# Minibinder design review: a Planctomycetaceae HEAT repeat protein

The starting design is a 64-residue minibinder with an acidic N-terminal tail and two helices, set against a largely helical surface of a HEAT repeat domain-containing protein from a Planctomycetaceae bacterium.

Target sequence: MKIKAREAAERGLDDKSASVRIALARALCHLEHPEKALPVLINELKTGNQWERLQAAIVLDEIDEQARPVLEQMRVGLEFQEGFNARGKYRVRVMNRALNQLEGTNRTVQ

Starting binder: DDDDDDDDESKIIKEILKVQYKRVVKSIEKLIEYFPDDDDDNKDDIIFLKEKKQQQKKYIEKLN

Predicted starting complex, target first:
Amino acid sequence: MKIKAREAAERGLDDKSASVRIALARALCHLEHPEKALPVLINELKTGNQWERLQAAIVLDEIDEQARPVLEQMRVGLEFQEGFNARGKYRVRVMNRALNQLEGTNRTVQ
Amino acid sequence: DDDDDDDDESKIIKEILKVQYKRVVKSIEKLIEYFPDDDDDNKDDIIFLKEKKQQQKKYIEKLN
């Protein structure tokens, strides 16, 4: 079962749908195989729409120590976007919590 | 046997998606808790999140 799930998730990391890519990357992390998943999550955090970036941020926060190899890249999740970026407030808060946990800090964000 | 050809991988992917959508629903519920209705800027976020929560629940139902 786990080997079949890992293989299925790895094949789906290039799916057309960002939500599917994020879901399968999360599954790989929970199977203890984050190596291929982390680049996918970071790419969605950088290039996704606001909903996709939030979903990627939620996964990166959830997996905690597994995200340490991409800690510096996660900082892109702290960037505010001007305009209709109200939904970015939660992405920034989730990323701040994740980074605080990894770095042992207590920084606050607005 | 009729539906077995695409069974294992398709079932695995459906379960992964269902788990993810359920966790997104829980995350949205926590987001709404963090954004109370005491700020005009938060009202748009709450409306957006409620719409996404309903959308995730529909996706879950399609996979059942």

Binder helix 1 runs along the target. Near its start, E9 forms a salt bridge with target R11, and I12, I13, I16 and L17 cover a patch formed by target K4, A5, A8, V20, L24 and A27. Farther along, binder R23 pairs with target E62, and binder V24 and I28 meet target W51. Helix 2 also reaches that tryptophan, through F48 and K52, while binder L31 and F35 rest on target Y90.

All structures and binding effects here are computed estimates that await experimental testing. Each variant is built on, and compared with, the best design so far, called the baseline.

## 1. F48L

The F48L variant is predicted to bind the target less well. In helix 2, binder F48 lies against target W51 and R87, whereas the leucine variant cannot be placed reliably. A flat ring probably suits the neighbouring indole and arginine better than a smaller, branched side chain does. The starting design remains the baseline.

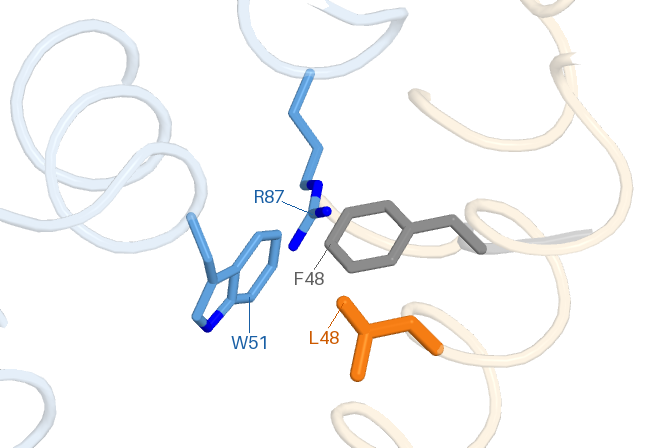
F48L beside target W51 and R87, with the old side chain gray, the new one orange and target residues blue. In every panel, a dashed line is a polar contact in that particular model; the text follows the consensus of the predictions, so the two can differ.

## 2. D38S+F48W

Relative to the baseline, D38S+F48W strengthens the predicted association. Binder W48 keeps the contacts with target W51 and R87 and extends to Q50 and L54. Loop position 38 has no lasting contact before or after, and binder D41 loses its salt bridge to target K89. The larger ring is the likelier source of the gain, though it is not tested alone. Both mutations enter the baseline.

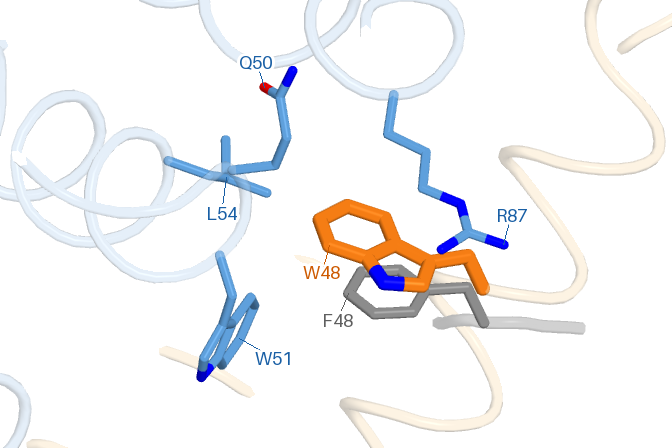
F48W with target Q50, W51, L54 and R87.

## 3. E9D+L49Q

E9D+L49Q yields a much looser binder in the prediction, with no dependable bound arrangement. In the baseline, binder E9 touches target A8 and pairs with R11, while binder L49 in helix 2 sits against target Y90. Aspartate may be too short for the salt bridge, and glutamine makes a greasy contact polar. Either could be responsible, and neither is kept.

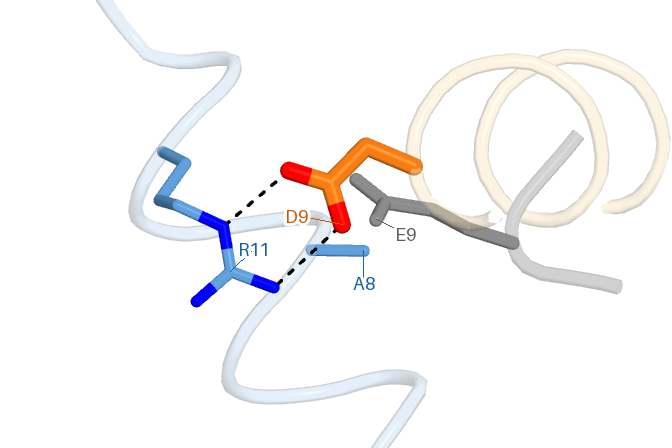
E9D next to target A8 and R11.

## 4. D3L+I12N+R23D+F35Y

With D3L+I12N+R23D+F35Y present, the binder's hold is expected to loosen sharply. The variant has no trustworthy placement, so only the old contacts offer clues. Binder I12 covers target K4 and A5, a role ill suited to small, polar asparagine. Binder R23 pairs with target E62, which aspartate would repel. Binder F35 rests on target Y90 and R93, and tail residue D3 has no regular partner. The blame cannot be divided, and the baseline stands.

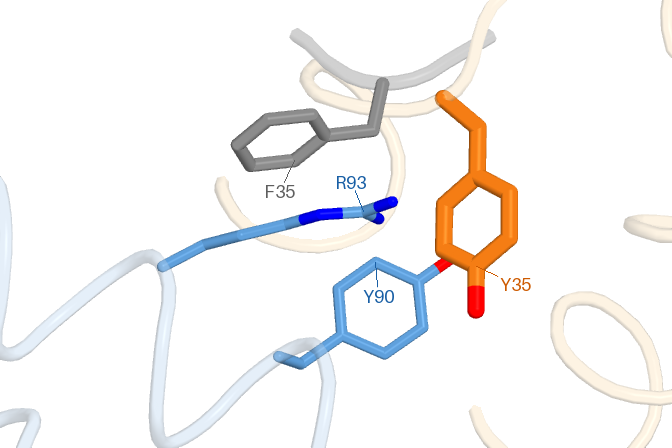
F35Y near target Y90 and R93, with the variant laid onto the earlier design's pose.

## 5. D6R+R23Q+L31I

Given D6R+R23Q+L31I, predicted binding stays about level. Binder Q23 still touches target R26 and E62, losing both arginine's salt bridge to E62 and its like-charge approach to R26; these effects may cancel. Binder I31 meets target Y90 and V94 as leucine does, and tail position 6 stays unengaged. A salt bridge also appears between binder D45 and target R87. The baseline is unchanged.

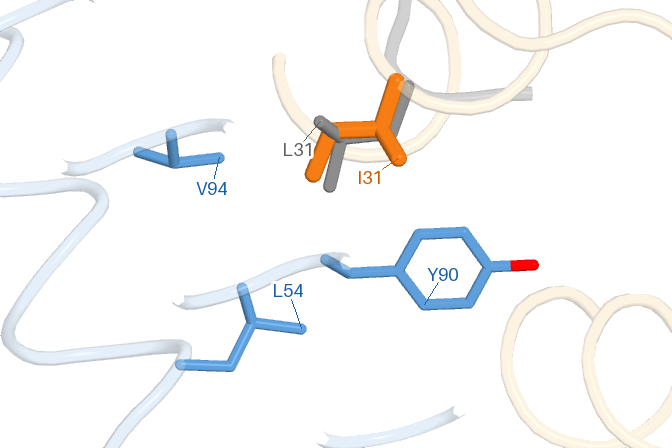
L31I among target L54, Y90 and V94.

## 6. D4N+E9K+F35Y+K52T

Against the target, D4N+E9K+F35Y+K52T makes for a far worse predicted binder, and its position is uncertain. Binder E9K puts a positive charge where target R11 had an acidic partner, and K52T shortens a helix 2 side chain that lies on target W51. Tail residue D4 has no stable contact to lose. F35Y, beside target Y90 and R93, has now appeared in two large losses, both with other plausible causes. Nothing carries forward.

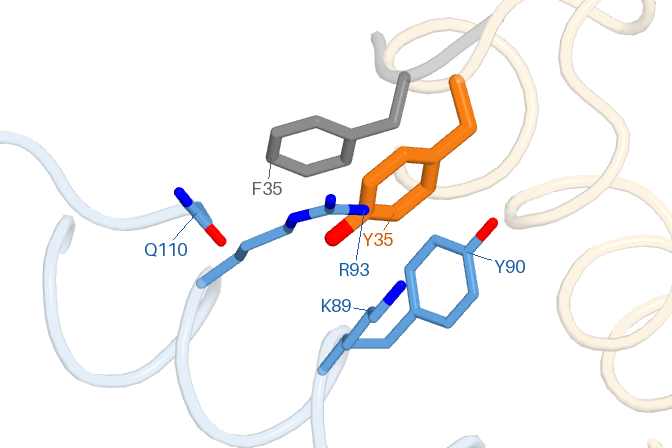
F35Y with target K89, Y90, R93 and Q110, the variant overlaid on the earlier design's pose.

## 7. I12F+Q56R

The I12F+Q56R variant is predicted to bind much more weakly, and no reliable complex emerges. Binder I12 sits against target K4 and A5, where a rigid ring may fit poorly. Binder Q56, in helix 2, touches target W51, and arginine adds length and charge there. The old contacts do not distinguish these explanations, and both mutations are dropped.

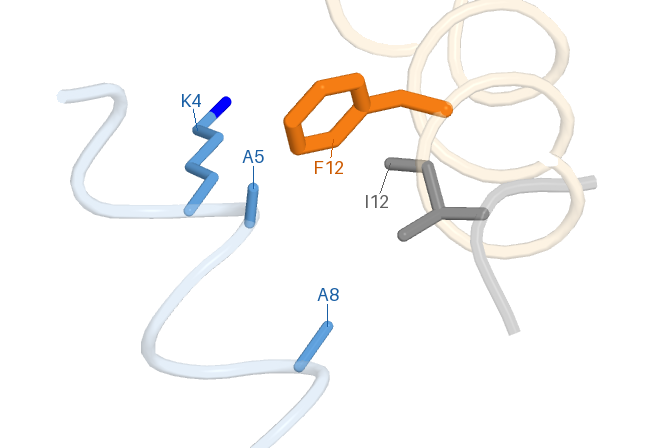
I12F beside target K4, A5 and A8.

## 8. D7M+S27R

Compared with the baseline, D7M+S27R strengthens the modelled association. Binder S27, in helix 1, touches only target I58. Arginine keeps that contact, reaches V94 and forms a salt bridge with D61, which plausibly outweighs its proximity to positive target R97. Target K89 also gains a hydrogen bond from binder N42 and a salt bridge from binder D45. Tail position 7 stays unengaged, although its contribution cannot be excluded. This becomes the baseline.

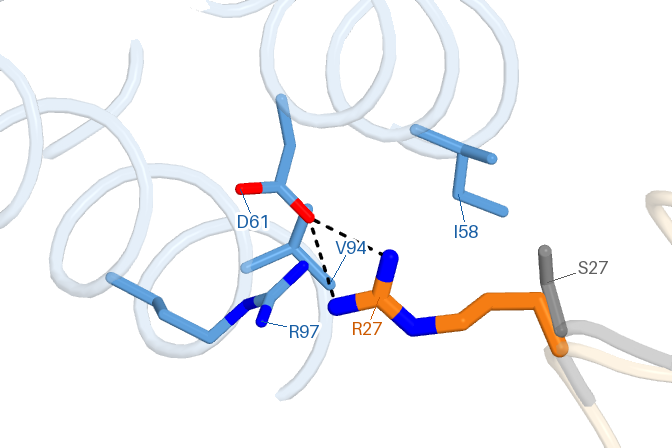
S27R with target I58, D61, V94 and R97.

## 9. Q20R+D41N

Q20R+D41N yields a binder predicted to be roughly equivalent to the baseline. Binder R20 retains glutamine's contact with target A23 and hydrogen bonds to the backbone of Q55, but it brings a positive charge near target R26, perhaps offsetting the gain. Binder D41 only grazes target K89, so little is lost when asparagine disengages. Neither mutation is adopted.

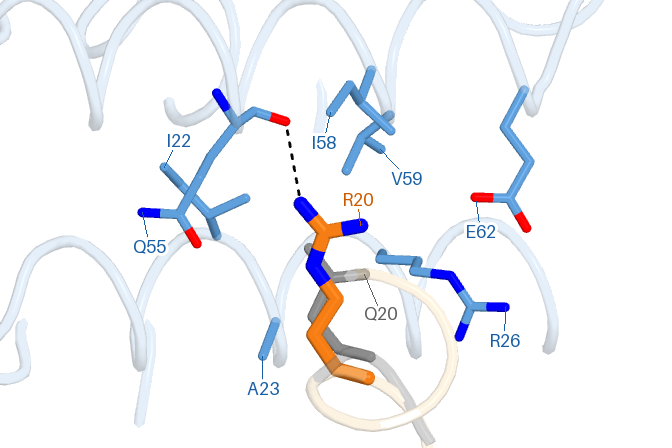
Q20R among target residues including A23, R26 and Q55.

## 10. I28S+D45E

With I28S+D45E in place, the binder's hold is expected to loosen. Binder I28 rests on target W51, which serine hardly reaches. In helix 2, E45 trades aspartate's salt bridge with target K89 for contacts from R87 through Y90, including hydrogen bonds to the G88 and K89 backbone. These additions apparently fail to repay the lost hydrophobic cover, the lost charge pair, or both. The baseline stays.

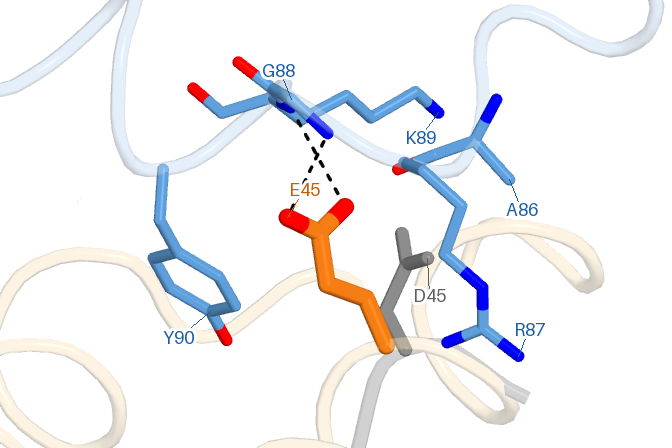
D45E alongside target A86, R87, G88, K89 and Y90.

## 11. L17A

Given L17A alone, predicted binding drops steeply. Binder L17 in helix 1 lies against target V20, whereas alanine merely brushes A23. Binder I13 also loses target A8, and the distant salt bridge from binder D45 to target K89 disappears. The leucine's bulk therefore seems to help seat the whole binder, and it is retained.

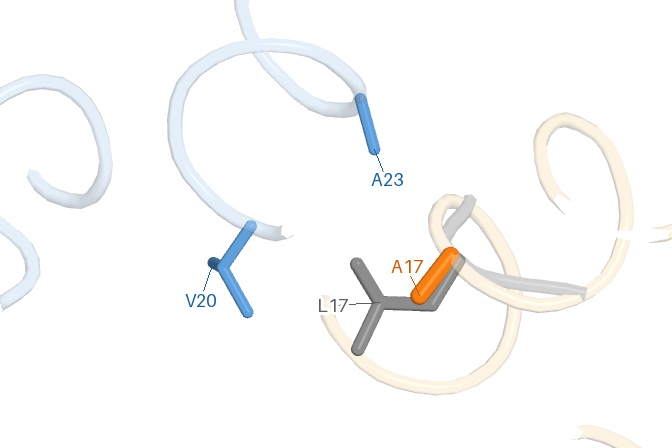
L17A near target V20 and A23.

## 12. Q20N

Against the target, Q20N leaves predicted binding essentially unchanged. The shorter amide still touches target A23, though binder R23 and Q56 lose packing against target E62 and W51, respectively. Glutamine, arginine and asparagine perform similarly at binder position 20, suggesting that none offers a particular advantage. The baseline keeps Q20.

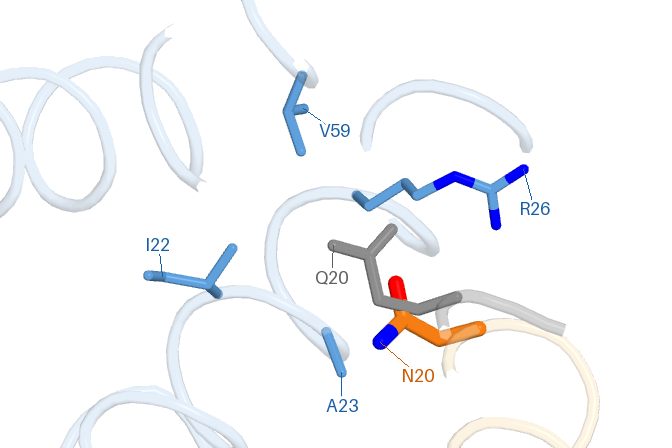
Q20N with target I22, A23, R26 and V59.

## 13. I12M+I16N+L31R

The I12M+I16N+L31R variant is predicted to bind far worse and has no well-defined pose. All three positions make hydrophobic contacts from helix 1: I12 with target K4 and A5, I16 with target L24 and A27, and L31 with target Y90 and V94. Methionine stays nonpolar, but asparagine and arginine would put polar groups against greasy surfaces, the latter close to target R93. Individual effects are unresolved, and the variant is discarded.

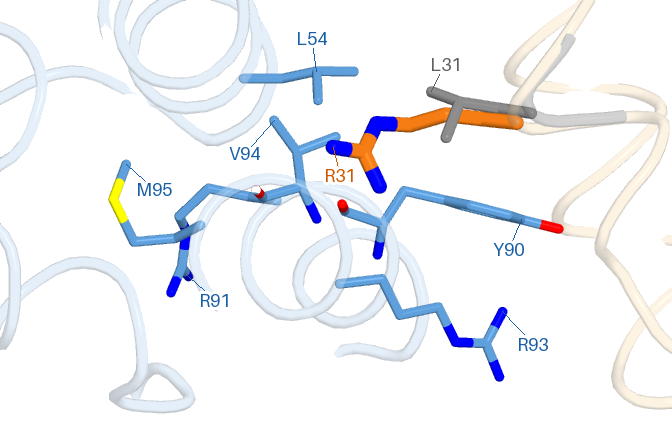
L31R near target L54, Y90, R93 and V94, with the variant superimposed on the earlier design's pose.

## 14. I13A+R23K+R27Y+N42A

Relative to the baseline, I13A+R23K+R27Y+N42A greatly weakens the computed association. Binder A13 no longer reaches target A8 or L24, and binder K23 touches target R26 without pairing with E62. Binder Y27 keeps target I58 and hydrogen bonds to D61 and R97, but gives up V94 and the salt bridge. Target K89 loses its bonds to binder positions 42 and 45. The cost may be cumulative, and none of these mutations is kept.

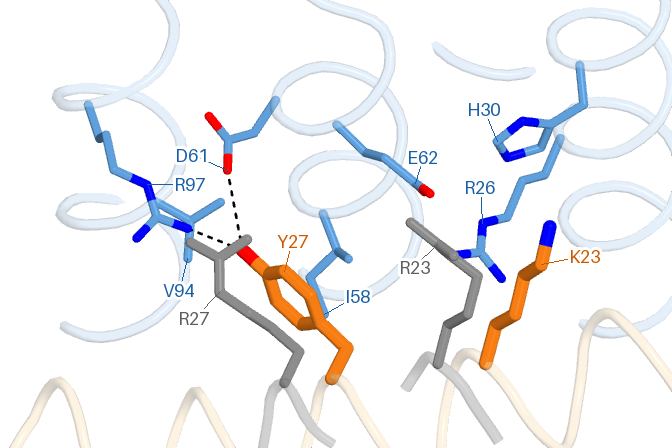
R27Y and R23K with target residues including R26, I58, D61, E62 and R97.

## 15. L49M

L49M yields a binder whose predicted affinity about matches the baseline. Methionine preserves the helix 2 contact with target Y90 and adds target L54 without evident benefit. Either nonpolar side chain seems adequate here, and L49 stays.

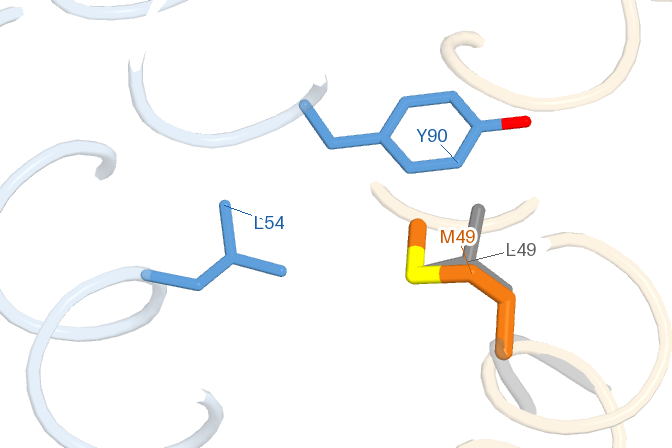
L49M beside target L54 and Y90.

## 16. I16Q+Q20F+V24L

With I16Q+Q20F+V24L present, the binder's hold is predicted to tighten. Where binder Q20 touches only target A23, phenylalanine also reaches I22, R26, Q55 and V59. Binder L24 extends valine's contact with target W51 to Q55 and I58. Binder Q16 still meets target L24 and A27, although binder I13 loses target A8. Fuller packing at the middle of helix 1 probably drives the gain, but the mutations are not separated. All three enter the baseline.

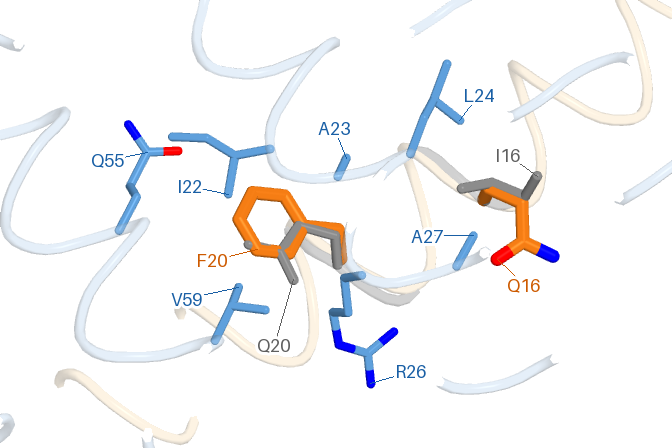
Q20F and I16Q with target I22, A23, L24, R26, A27, Q55 and V59.

## 17. F20V+L31V

Given F20V+L31V, predicted binding falls sharply and the binder's placement becomes uncertain. Valine is probably too short to replace binder F20 across target I22, A23, R26, Q55 and V59, or binder L31 against target Y90. It also favors helices less than leucine does. Since smaller side chains were tolerated at position 20 earlier, losing the ring may not be the whole explanation. The baseline holds.

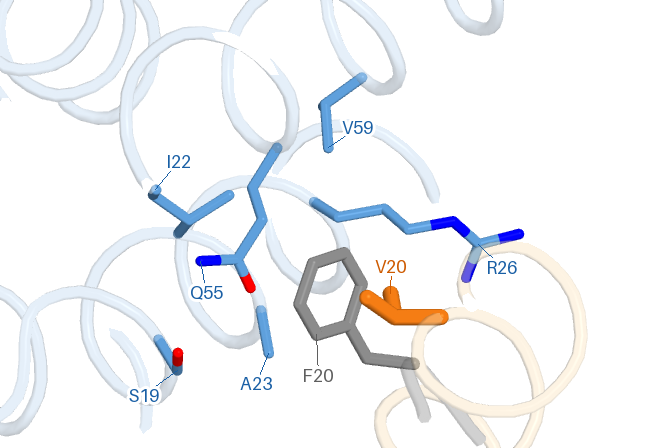
F20V among target S19, I22, A23, R26, Q55 and V59.

## 18. Q16I

Against the target, Q16I makes for a better predicted binder. The restored isoleucine meets target L24 and A27, as glutamine does, and binder I13 regains target A8. A nonpolar side chain likely matches this patch better, which implies that variant 16 improved despite I16Q. The reversion joins the baseline.

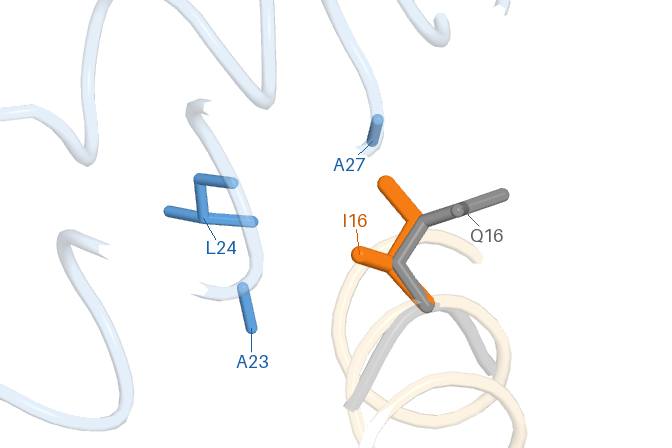
Q16I next to target A23, L24 and A27.

## 19. E15Y+I32L+F35L+K43R

The E15Y+I32L+F35L+K43R variant is predicted to bind better. Binder L35, in the loop after helix 1, keeps phenylalanine's contacts with target Y90 and R93 and adds K89. Position 32, previously out of contact, now skims target Y90. Nearby, binder Y34 settles against target Y90 and R93, and binder L31 reaches target I58. Binder positions 15 and 43 remain unengaged. Repacking around Y90 is a plausible cause, with no single mutation isolated, and all four are kept.

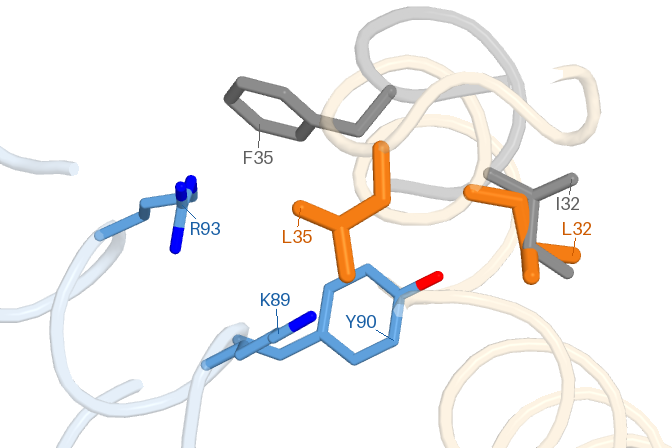
F35L and I32L with target K89, Y90 and R93.

## The resulting design

Variant 19 is the best overall, with a confidently modelled interface and far better predicted binding than the start. It carries D7M+E15Y+Q20F+V24L+S27R+I32L+F35L+D38S+K43R+F48W.

Final binder: DDDDDDMDESKIIKYILKVFYKRLVKRIEKLLEYLPDSDDDNRDDIIWLKEKKQQQKKYIEKLN

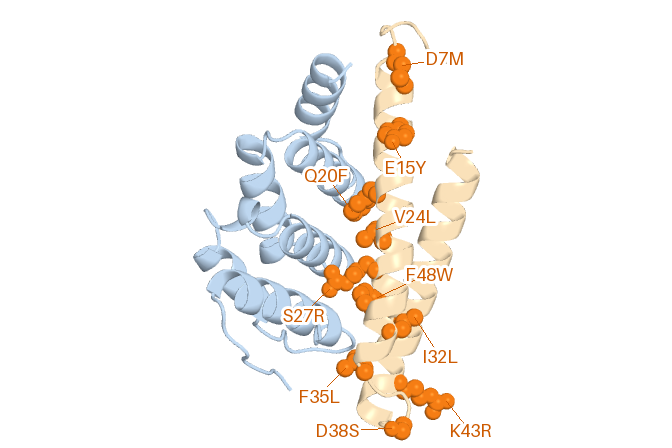
The final complex, with the target pale blue, the binder pale orange and side chains that differ from the start as orange spheres.

## What this target wants

The predictions favor continuous hydrophobic cover along binder helix 1. The clearest evidence, from single mutations, supports leucine at 17 against target V20 and isoleucine at 16 against target L24 and A27. Combined variants support keeping binder I12 and I13 beside them, with F20 and L24 filling the surface around target A23, Q55 and I58.

Target W51 is best served by a large aromatic at binder position 48, with binder I28 alongside. Around target Y90, the predictions favor leucine or isoleucine at binder position 31, leucine or methionine at 49, and the pairing of Y34 with L35.

The favored charge pairs are binder E9 with target R11, binder R27 with target D61, and binder D45 with target K89. Binder position 23 appears to accept glutamine as well as arginine. Substitutions at binder positions 7, 15, 38 and 43 accompany gains without steady target contact, so their value is unknown.

The predictions argue against shrinking the hydrophobic anchors or making them polar and, less conclusively, against shortening or reversing the charged partners. Extra hydrogen bonds do not appear to compensate for those losses.